# Mutating a nanobody against the copper chaperone PCu(A)C

The target is the copper chaperone PCu(A)C from Hyphomicrobiales, possibly a single domain of it: MGHPACLLAGLPPVFAAEQGVTLSAPWIRLVISSRPAAGYFDLSNDSDEIHQIVGASSPACGTLMLHRSVSQGGTDRMVLVKSVPVAAHGSVSFAPGGYHLMCMSPAPDLKVGNPVPVTLRFGDGGTLSANFPVRGATGK

The starting nanobody, numbered sequentially along its chain: QVQLQESGGGLVQAGGSLRLSCVASGRISSNRYNVWFRQAPGKERKFVAAIFSDYTDYAESVKGRFTISRDNAKNTVHLQMNSLKPEDTAVYYCHSFRIGGIPDYWGKGTQVTVSS

Folding the sequences together gives this model.
């Protein structure tokens, strides 16, 4: 007797995994409501192949872009990044001072304490999704 | 990178006012969040107020009593604290950062003590 798979549809679906790649420690820092926020996470690649993060999206953001902080020549700047490689058996960290997701034009439901879904897109067409907890200025 | 120095704390009776200042060392930066936090003894550091450009936000416990402002010409952020209560007793810290950027150093803070 098969189990009723339709009753399990109440869980958020995980579509199109990226083989061997695991997302962990997700979070968003939101300091002032309606102003841009930054998203962070770790990503590990346990496969024998390089993977490339090429984009991101969330219904909580008008746009969600890959950025990197650059501190050179006496100025701090953020630069748009086309892709972020994750080496075979390697990892990448999105953390303050390095890579981050930039959430522009946040939706009203982007609020401290209200987790939001984020989807990463990879160069091979795969995706990974997770709910990102939203934290305030302290990062807690 | 940027170091911050808080000042203006002290001992004040309930109902009184204080004005805190936060001066950044180093070069002026126009596109940064400036945030005040406070930490009571044995408690976690808590958000008080933030300013970015014309936008401000406040913890619910201080709305209507505290006002954050910035003087870009003096590279200084202020926290005007009115109608002070004993519950406002804490060390107050300022902090500054660009979204996604390298965090600035925390200063020593400035003590605010509100007596009943």
């Amino acid at each position: 007797m098969g189990h009723p798979a339709c009753l399990l549809a109440g869980l958020p679906p995980v579509f199109a995994a990226e083989q061997g790649v695991t997302l962990s420690a997700p979070w968003i820092r939101l300091v002032i409501s309606s102003r841009p926020a930054a998203g962070y996470f770790d990503l590990s690649n346990d496969s024998d192949e390089i993977h490339q993060i090429v984009g991101a999206s969330s219904p909580a953001c008008g746009t969600l872009m890959l950025h990197r902080s650059v501190s050179q020549g006496g100025t701090d700047r953020m630069v748009l990044v086309k892709s972020v490689p994750v080496a075979a058996h390697g990892s990448v960290s999105f953390a303050p001072g390095g890579y981050h997701l930039m959430c522009m034009s946040p939706a009203p439901d982007l609020k401290v304490g209200n987790p939001v879904p984020v989807t990463l897109r990879f160069g091979d067409g795969g995706t990974l999704s997770a709910n990102f907890p939203v934290r305030g200025a302290t990062g807690k | 990178q940027v170091q911050l120095q808080e000042s203006g704390g002290g001992l004040v009776q309930a109902g009184g006012s204080l004005r805190l200042s936060c001066v950044a060392s180093g070069r002026i930066s126009s596109n940064r969040y400036n945030v005040w936090f406070r930490q009571a003894p044995g408690k976690e550091r808590k958000f008080v107020a933030a300013i970015f450009s014309d936008y401000t936000d406040y913890a619910e416990s201080v709305k209507g009593r505290f006002t954050i402002s910035r003087d870009n010409a003096k590279n200084t952020v202020h926290l005007q604290m009115n109608s002070l209560k004993p519950e406002d007793t804490a060390v107050y810290y300022c902090h500054s950062f660009r979204i996604g950027g390298i965090p600035d150093y925390w200063g020593k803070g400035t003590q605010v003590t509100v007596s009943s």

Every structure and outcome here comes from computational prediction, and none has been measured.

## Trial 1: Y33->H + G100->V + G101->T

The binder's Y33, in CDR1, touches target V31 and I32 and hydrogen-bonds to the P36 backbone. Both CDR3 glycines make backbone hydrogen bonds with target G97, and G100 also bonds to S69. What do these mutations do to affinity?

Predicted affinity falls sharply, and no reliable pose emerges. Branched side chains may deny the loop a shape that glycine allows, though losing the tyrosine could also matter.

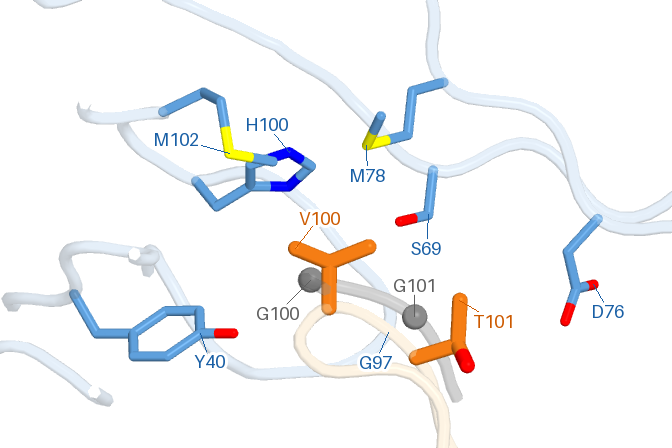
G100->V + G101->T near target S69 and G97, with old side chains gray, new ones orange and target residues blue. In every panel, a dashed line is a polar contact in that particular model; the text follows the consensus of the predictions, so the two can differ.

## Trial 2: D57->N + G100->L

The binder's D57, in CDR2, rests against target I32, while G100 bonds to S69 and G97. Which way does affinity move?

Steeply downward, the prediction says, with no trustworthy placement of the binder. Replacing G100 is a suspect again, but the lost charge at 57 cannot be ruled out.

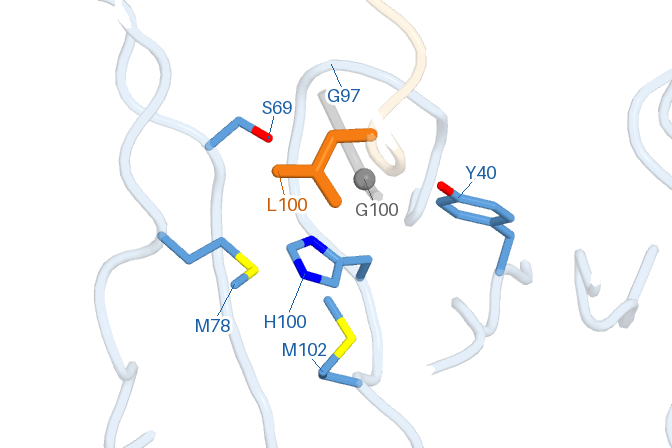
G100->L near target Y40, S69, M78 and G97.

## Trial 3: G101->F

The binder's G101 offers only a backbone hydrogen bond to target G97. True or false: this mutation changes binding very little?

False: predicted binding improves, and this becomes the parent sequence. The ring lies against target S69, D76, R77 and M78, probably burying surface that glycine leaves open. That appears to outweigh losing the G97 bond and the binder's Y33 and I99 contacts with target P36.

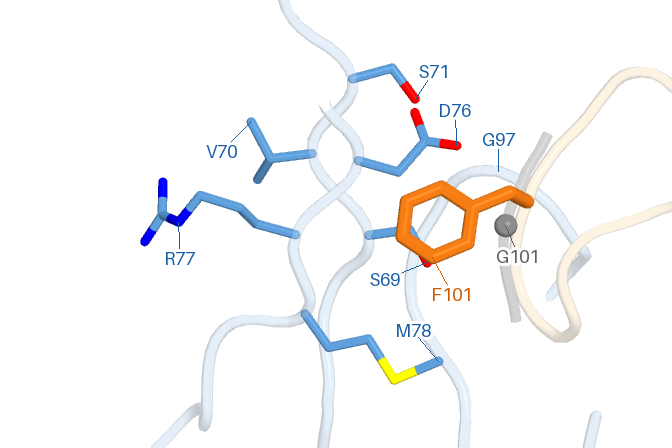
G101->F beside target S69, D76, R77 and M78.

## Trial 4: I51->V + G100->H

The binder's I51, in CDR2, grazes target I32, and the G100 backbone now bonds to Y40, S69 and G97. How does affinity respond?

Predicted affinity decreases. V51 remains peripheral, while the new histidine presses against the target's A38, M78, H100 and M102. It keeps the G97 bond but loses those to Y40 and S69, so the added bulk may disturb the loop's fit.

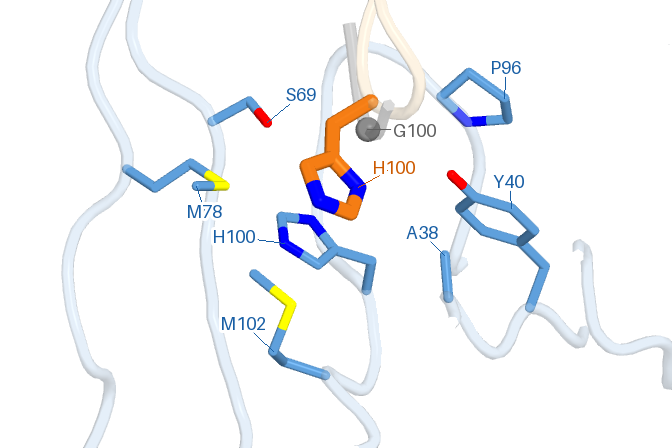
G100->H among target A38, M78, H100 and M102.

## Trial 5: F52->A + Y55->G + D104->E

In the binder's CDR2, F52 touches target R35, and Y55 touches I32 and R35. In CDR3, D104 forms a salt bridge with target R29. Does affinity shift up or down?

Up, in the model, and all three mutations enter the parent sequence. A52 still meets R35, G55 only brushes I32, and E104 keeps the salt bridge. The binder's Y33 gains a hydrogen bond to target R35, and framework F47 reaches target A137. Removing two rings may let the binder settle differently, but no single mutation can take the credit.

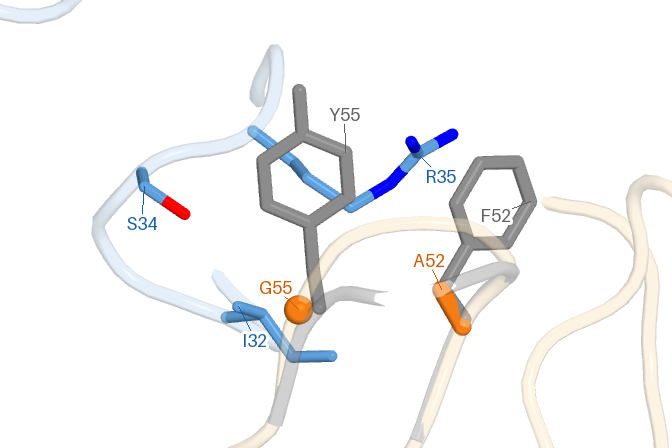
F52->A + Y55->G near target I32 and R35.

## Trial 6: F101->A

The binder's F101 covers target S69, D76, R77 and M78. True or false: trimming it to alanine makes little difference?

False: modelled binding weakens. Alanine only skims the patch, which suggests that the ring's broad surface contributes to the fit.

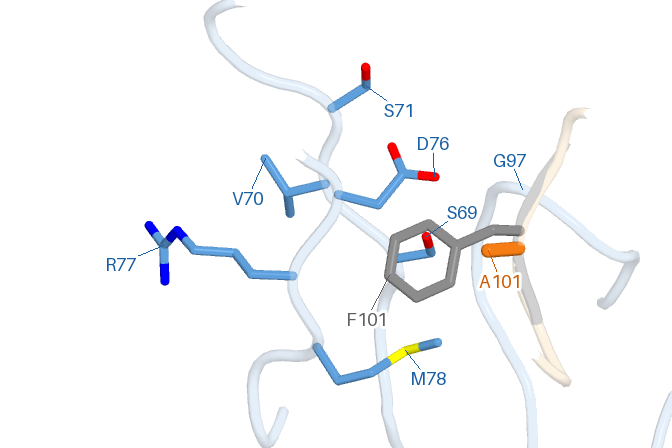
F101->A beside target S69, D76, R77 and M78.

## Trial 7: Y33->I + A50->P + A52->T

The binder's Y33 touches target V31, I32 and R35, hydrogen-bonding to the last. A50 contacts target I32, and A52 contacts R35. What happens to affinity?

It is predicted to drop heavily, and the pose becomes uncertain. Isoleucine cannot make tyrosine's side-chain hydrogen bond, and proline may distort the start of CDR2, but these effects cannot be separated.

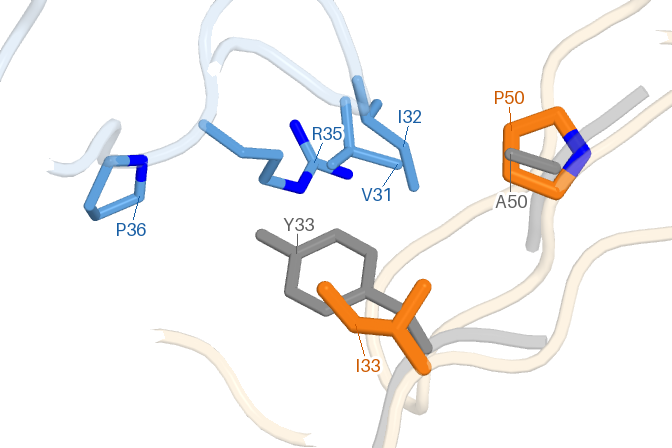
Y33->I + A50->P near target V31, I32 and R35.

## Trial 8: Y33->R + F101->L

Both binder residues are aromatic, Y33 lying on target V31, I32 and R35, and F101 on S69 and D76 through M78. In which direction does affinity go?

Far downward in the prediction, and the pose shifts. R33 hardly reaches target I32, L101 retains only D76, and contacts with target A137 and T138 disappear. Arginine may be unwelcome near target R35, and leucine may cover too little of the patch.

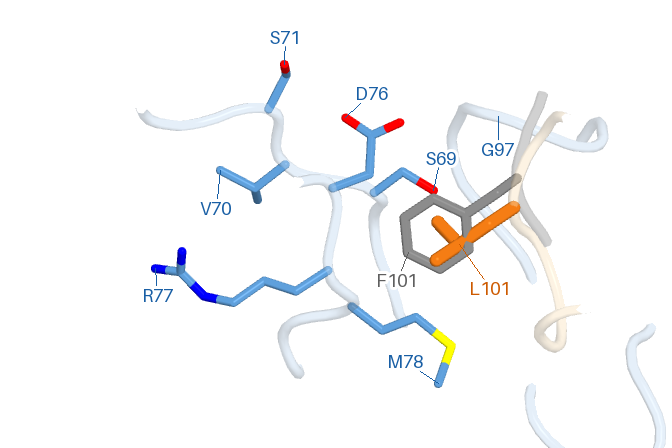
F101->L beside target S69, D76, R77 and M78.

## Trial 9: F101->N

The binder's F101 presents a nonpolar ring to target S69, D76, R77 and M78. True or false: asparagine serves about as well?

False: computed binding deteriorates greatly. N101 hydrogen-bonds to S69 and touches D76, but gives up R77 and M78. Burying a polar amide may cost more than its bond returns, which could explain why it fares worse than alanine.

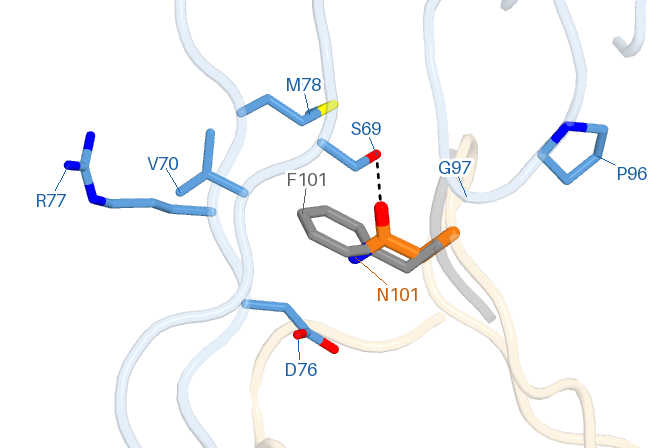
F101->N near target S69, D76 and M78.

## Trial 10: G100->M

The binder's G100 bonds through its backbone to target S69 and G97. What effect does methionine have on affinity?

Predicted affinity plunges. M100 keeps both bonds and adds packing against target A38, M78, H100 and M102, while the binder's F47 and I102 lose target A137 and G97, respectively. The contacts alone do not explain so large a drop. Crowding or backbone strain would fit the poor showing of every replacement so far.

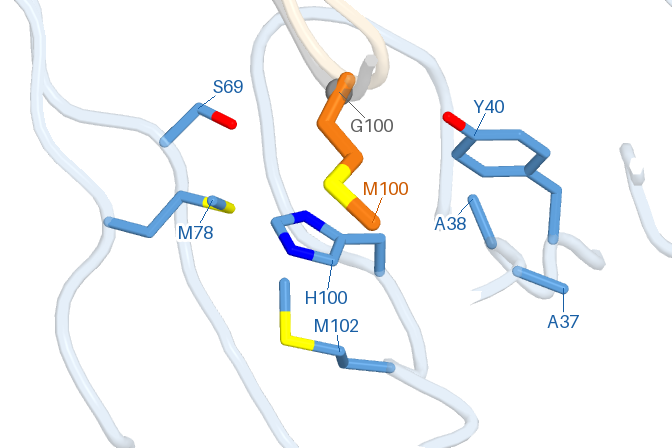
G100->M among target A38, M78, H100 and M102.

## Trial 11: T56->V + F101->P

The binder's T56, in CDR2, lies just within reach of target I32, while F101 sits on S69 and D76 through M78. Does affinity rise or fall?

It is expected to fall a long way, and no dependable pose is found. Proline is the likelier cause, since it removes the aromatic surface and constrains the loop, though it is not tested alone.

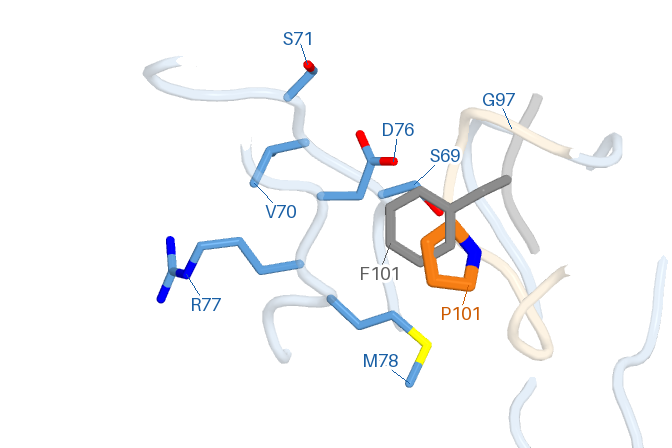
F101->P beside target S69, D76, R77 and M78.

## Trial 12: A50->V + F97->I + G100->K

The binder's A50 meets target I32, F97 in CDR3 leans on R29 and V31, and G100 bonds to S69 and G97. True or false: binding stays much the same?

False: predicted binding is far weaker, without a credible pose. Lysine brings bulk and charge where methionine already fares poorly, although the other mutations may contribute.

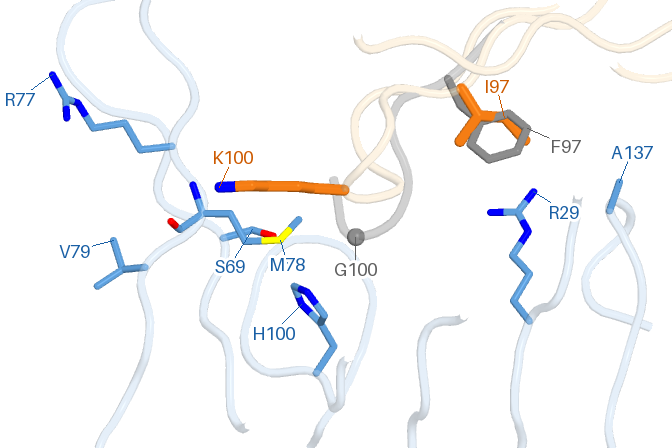
F97->I + G100->K overlaid on the parent sequence's pose, near target R29, S69, M78 and H100.

## Trial 13: Y33->V + F101->Y

The binder's Y33 packs against target V31, I32 and R35, while F101 contacts S69 and D76 through M78. How is affinity affected?

The modelled loss is large, and the binder's position is unresolved. Tyrosine adds only a hydroxyl at 101, whereas valine removes the ring at 33. The latter seems more disruptive, but this pairing cannot show whether Y101 is tolerated.

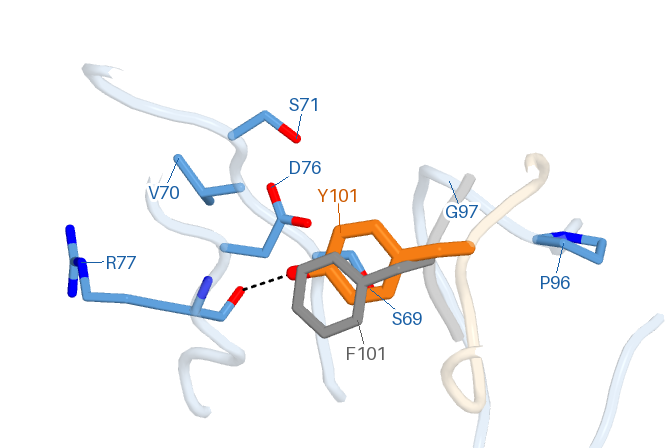
F101->Y near target S69, S71, D76 and R77.

## Trial 14: T56->I + F97->W

The binder's T56 is at the fringe of target I32, and F97 touches R29 and V31. Which way do larger side chains push affinity?

Downward, according to the model. I56 grazes target R35, and W97 keeps V31 but loses R29. The binder's Y33 also loses target V31, so the larger ring may be displacing its neighbors.

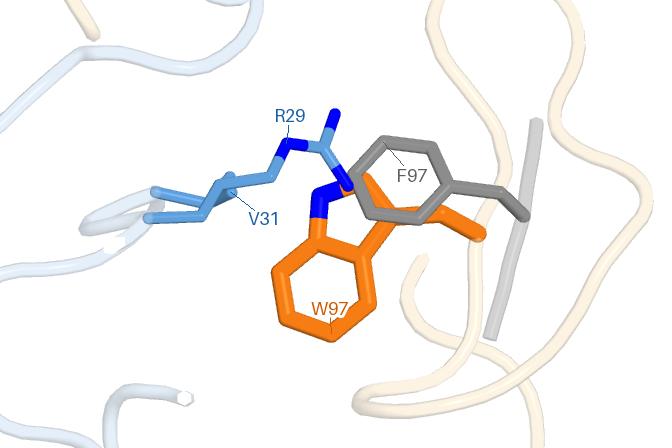
F97->W beside target R29 and V31.

## Trial 15: R98->H

The binder's R98, in CDR3, forms a salt bridge with target D76. True or false: histidine leaves binding nearly unchanged?

False: predicted binding declines. H98 still touches and hydrogen-bonds to D76, but a shorter, mostly neutral side chain probably makes a weaker partner for the carboxylate. The binder's Y33 also loses its bond to target R35.

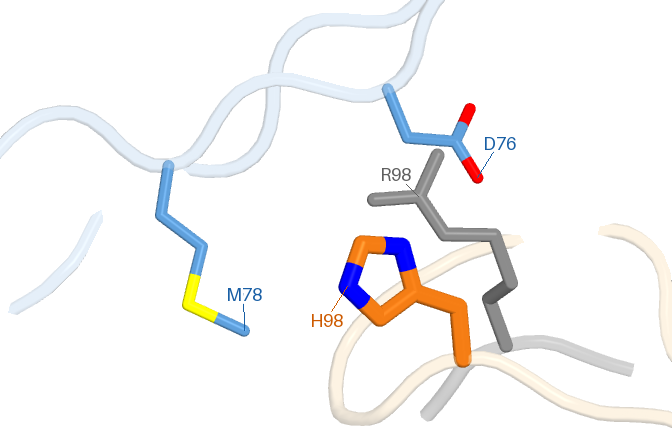
R98->H near target D76 and M78.

## Trial 16: I102->R

The binder's I102, in CDR3, rests on the target loop at P96 and G97. What does arginine do to affinity?

There is no discernible predicted effect, so the parent sequence keeps isoleucine. R102 still touches P96 and hydrogen-bonds to its backbone, perhaps offsetting the lost G97 contact.

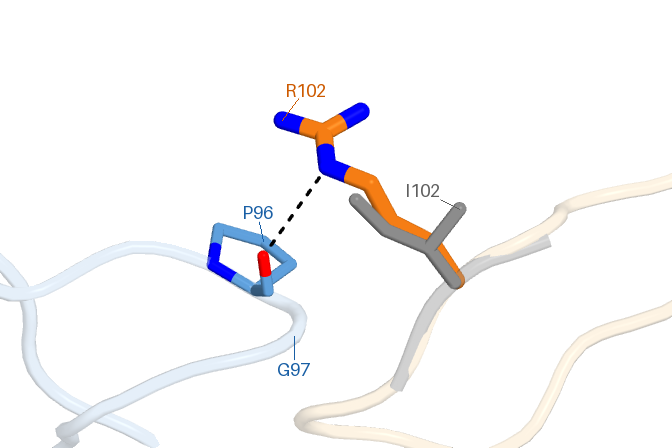
I102->R beside target P96 and G97.

## Trial 17: A52->V + I99->L

The binder's A52 touches target R35, and I99 in CDR3 touches A38. Where does affinity head?

Upward in the prediction, and both mutations join the parent sequence. V52 reaches target I32 as well as R35, while L99 contacts R29, A37, A38 and M102. The binder's D57 gains a hydrogen bond to target S33, though Y33 and D54 lose their interactions with target R35. Better nonpolar packing probably outweighs those losses, but either mutation could be responsible.

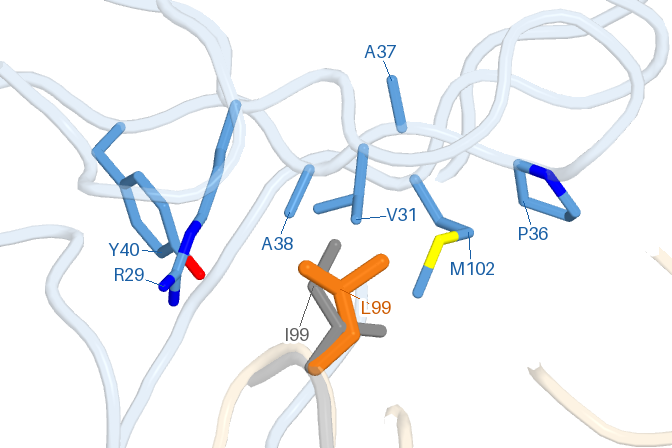
I99->L among target R29, A37, A38 and M102.

## What this target wants from a binder

The best design carries F52->V + Y55->G + I99->L + G101->F + D104->E. It has a confidently modelled interface and is predicted to bind far better than the start.

Its sequence is: QVQLQESGGGLVQAGGSLRLSCVASGRISSNRYNVWFRQAPGKERKFVAAIVSDGTDYAESVKGRFTISRDNAKNTVHLQMNSLKPEDTAVYYCHSFRLGFIPEYWGKGTQVTVSS

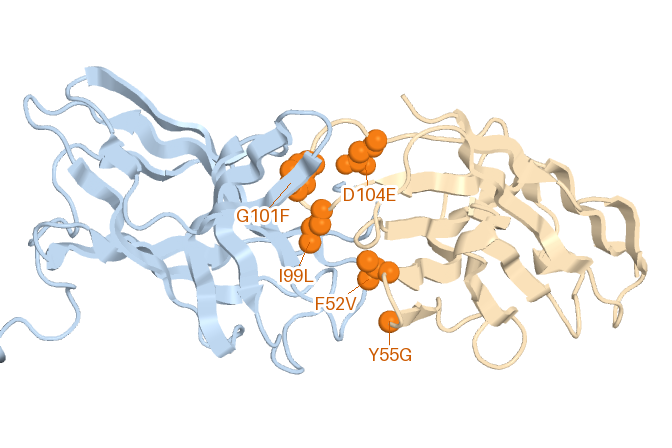
The final complex, with the target pale blue, the binder pale orange and side chains that differ from the start as orange spheres.

In the binder's CDR3, the predictions favor glycine at 100, bonding through its backbone to target S69 and G97, followed by phenylalanine at 101 to cover S69 and D76 through M78. They also favor arginine at 98 opposite target D76. The best design places leucine at 99 against target A37, A38 and M102, and an acid at 104 opposite R29. Position 102 accepts isoleucine or arginine.

Around target V31 and I32, the predictions favor keeping the binder's Y33 and F97, although neither is mutated alone. Compact CDR2 residues, A50 and V52, sit against target I32, and D57 bonds to S33. The binder's V35, F37 and F47 supply a nonpolar surface for target A137.

The modelled results argue against adding a side chain at binder position 100, putting a small or polar residue at 101, or giving up the salt bridge at 98. Extra contacts alone do not ensure a better predicted fit.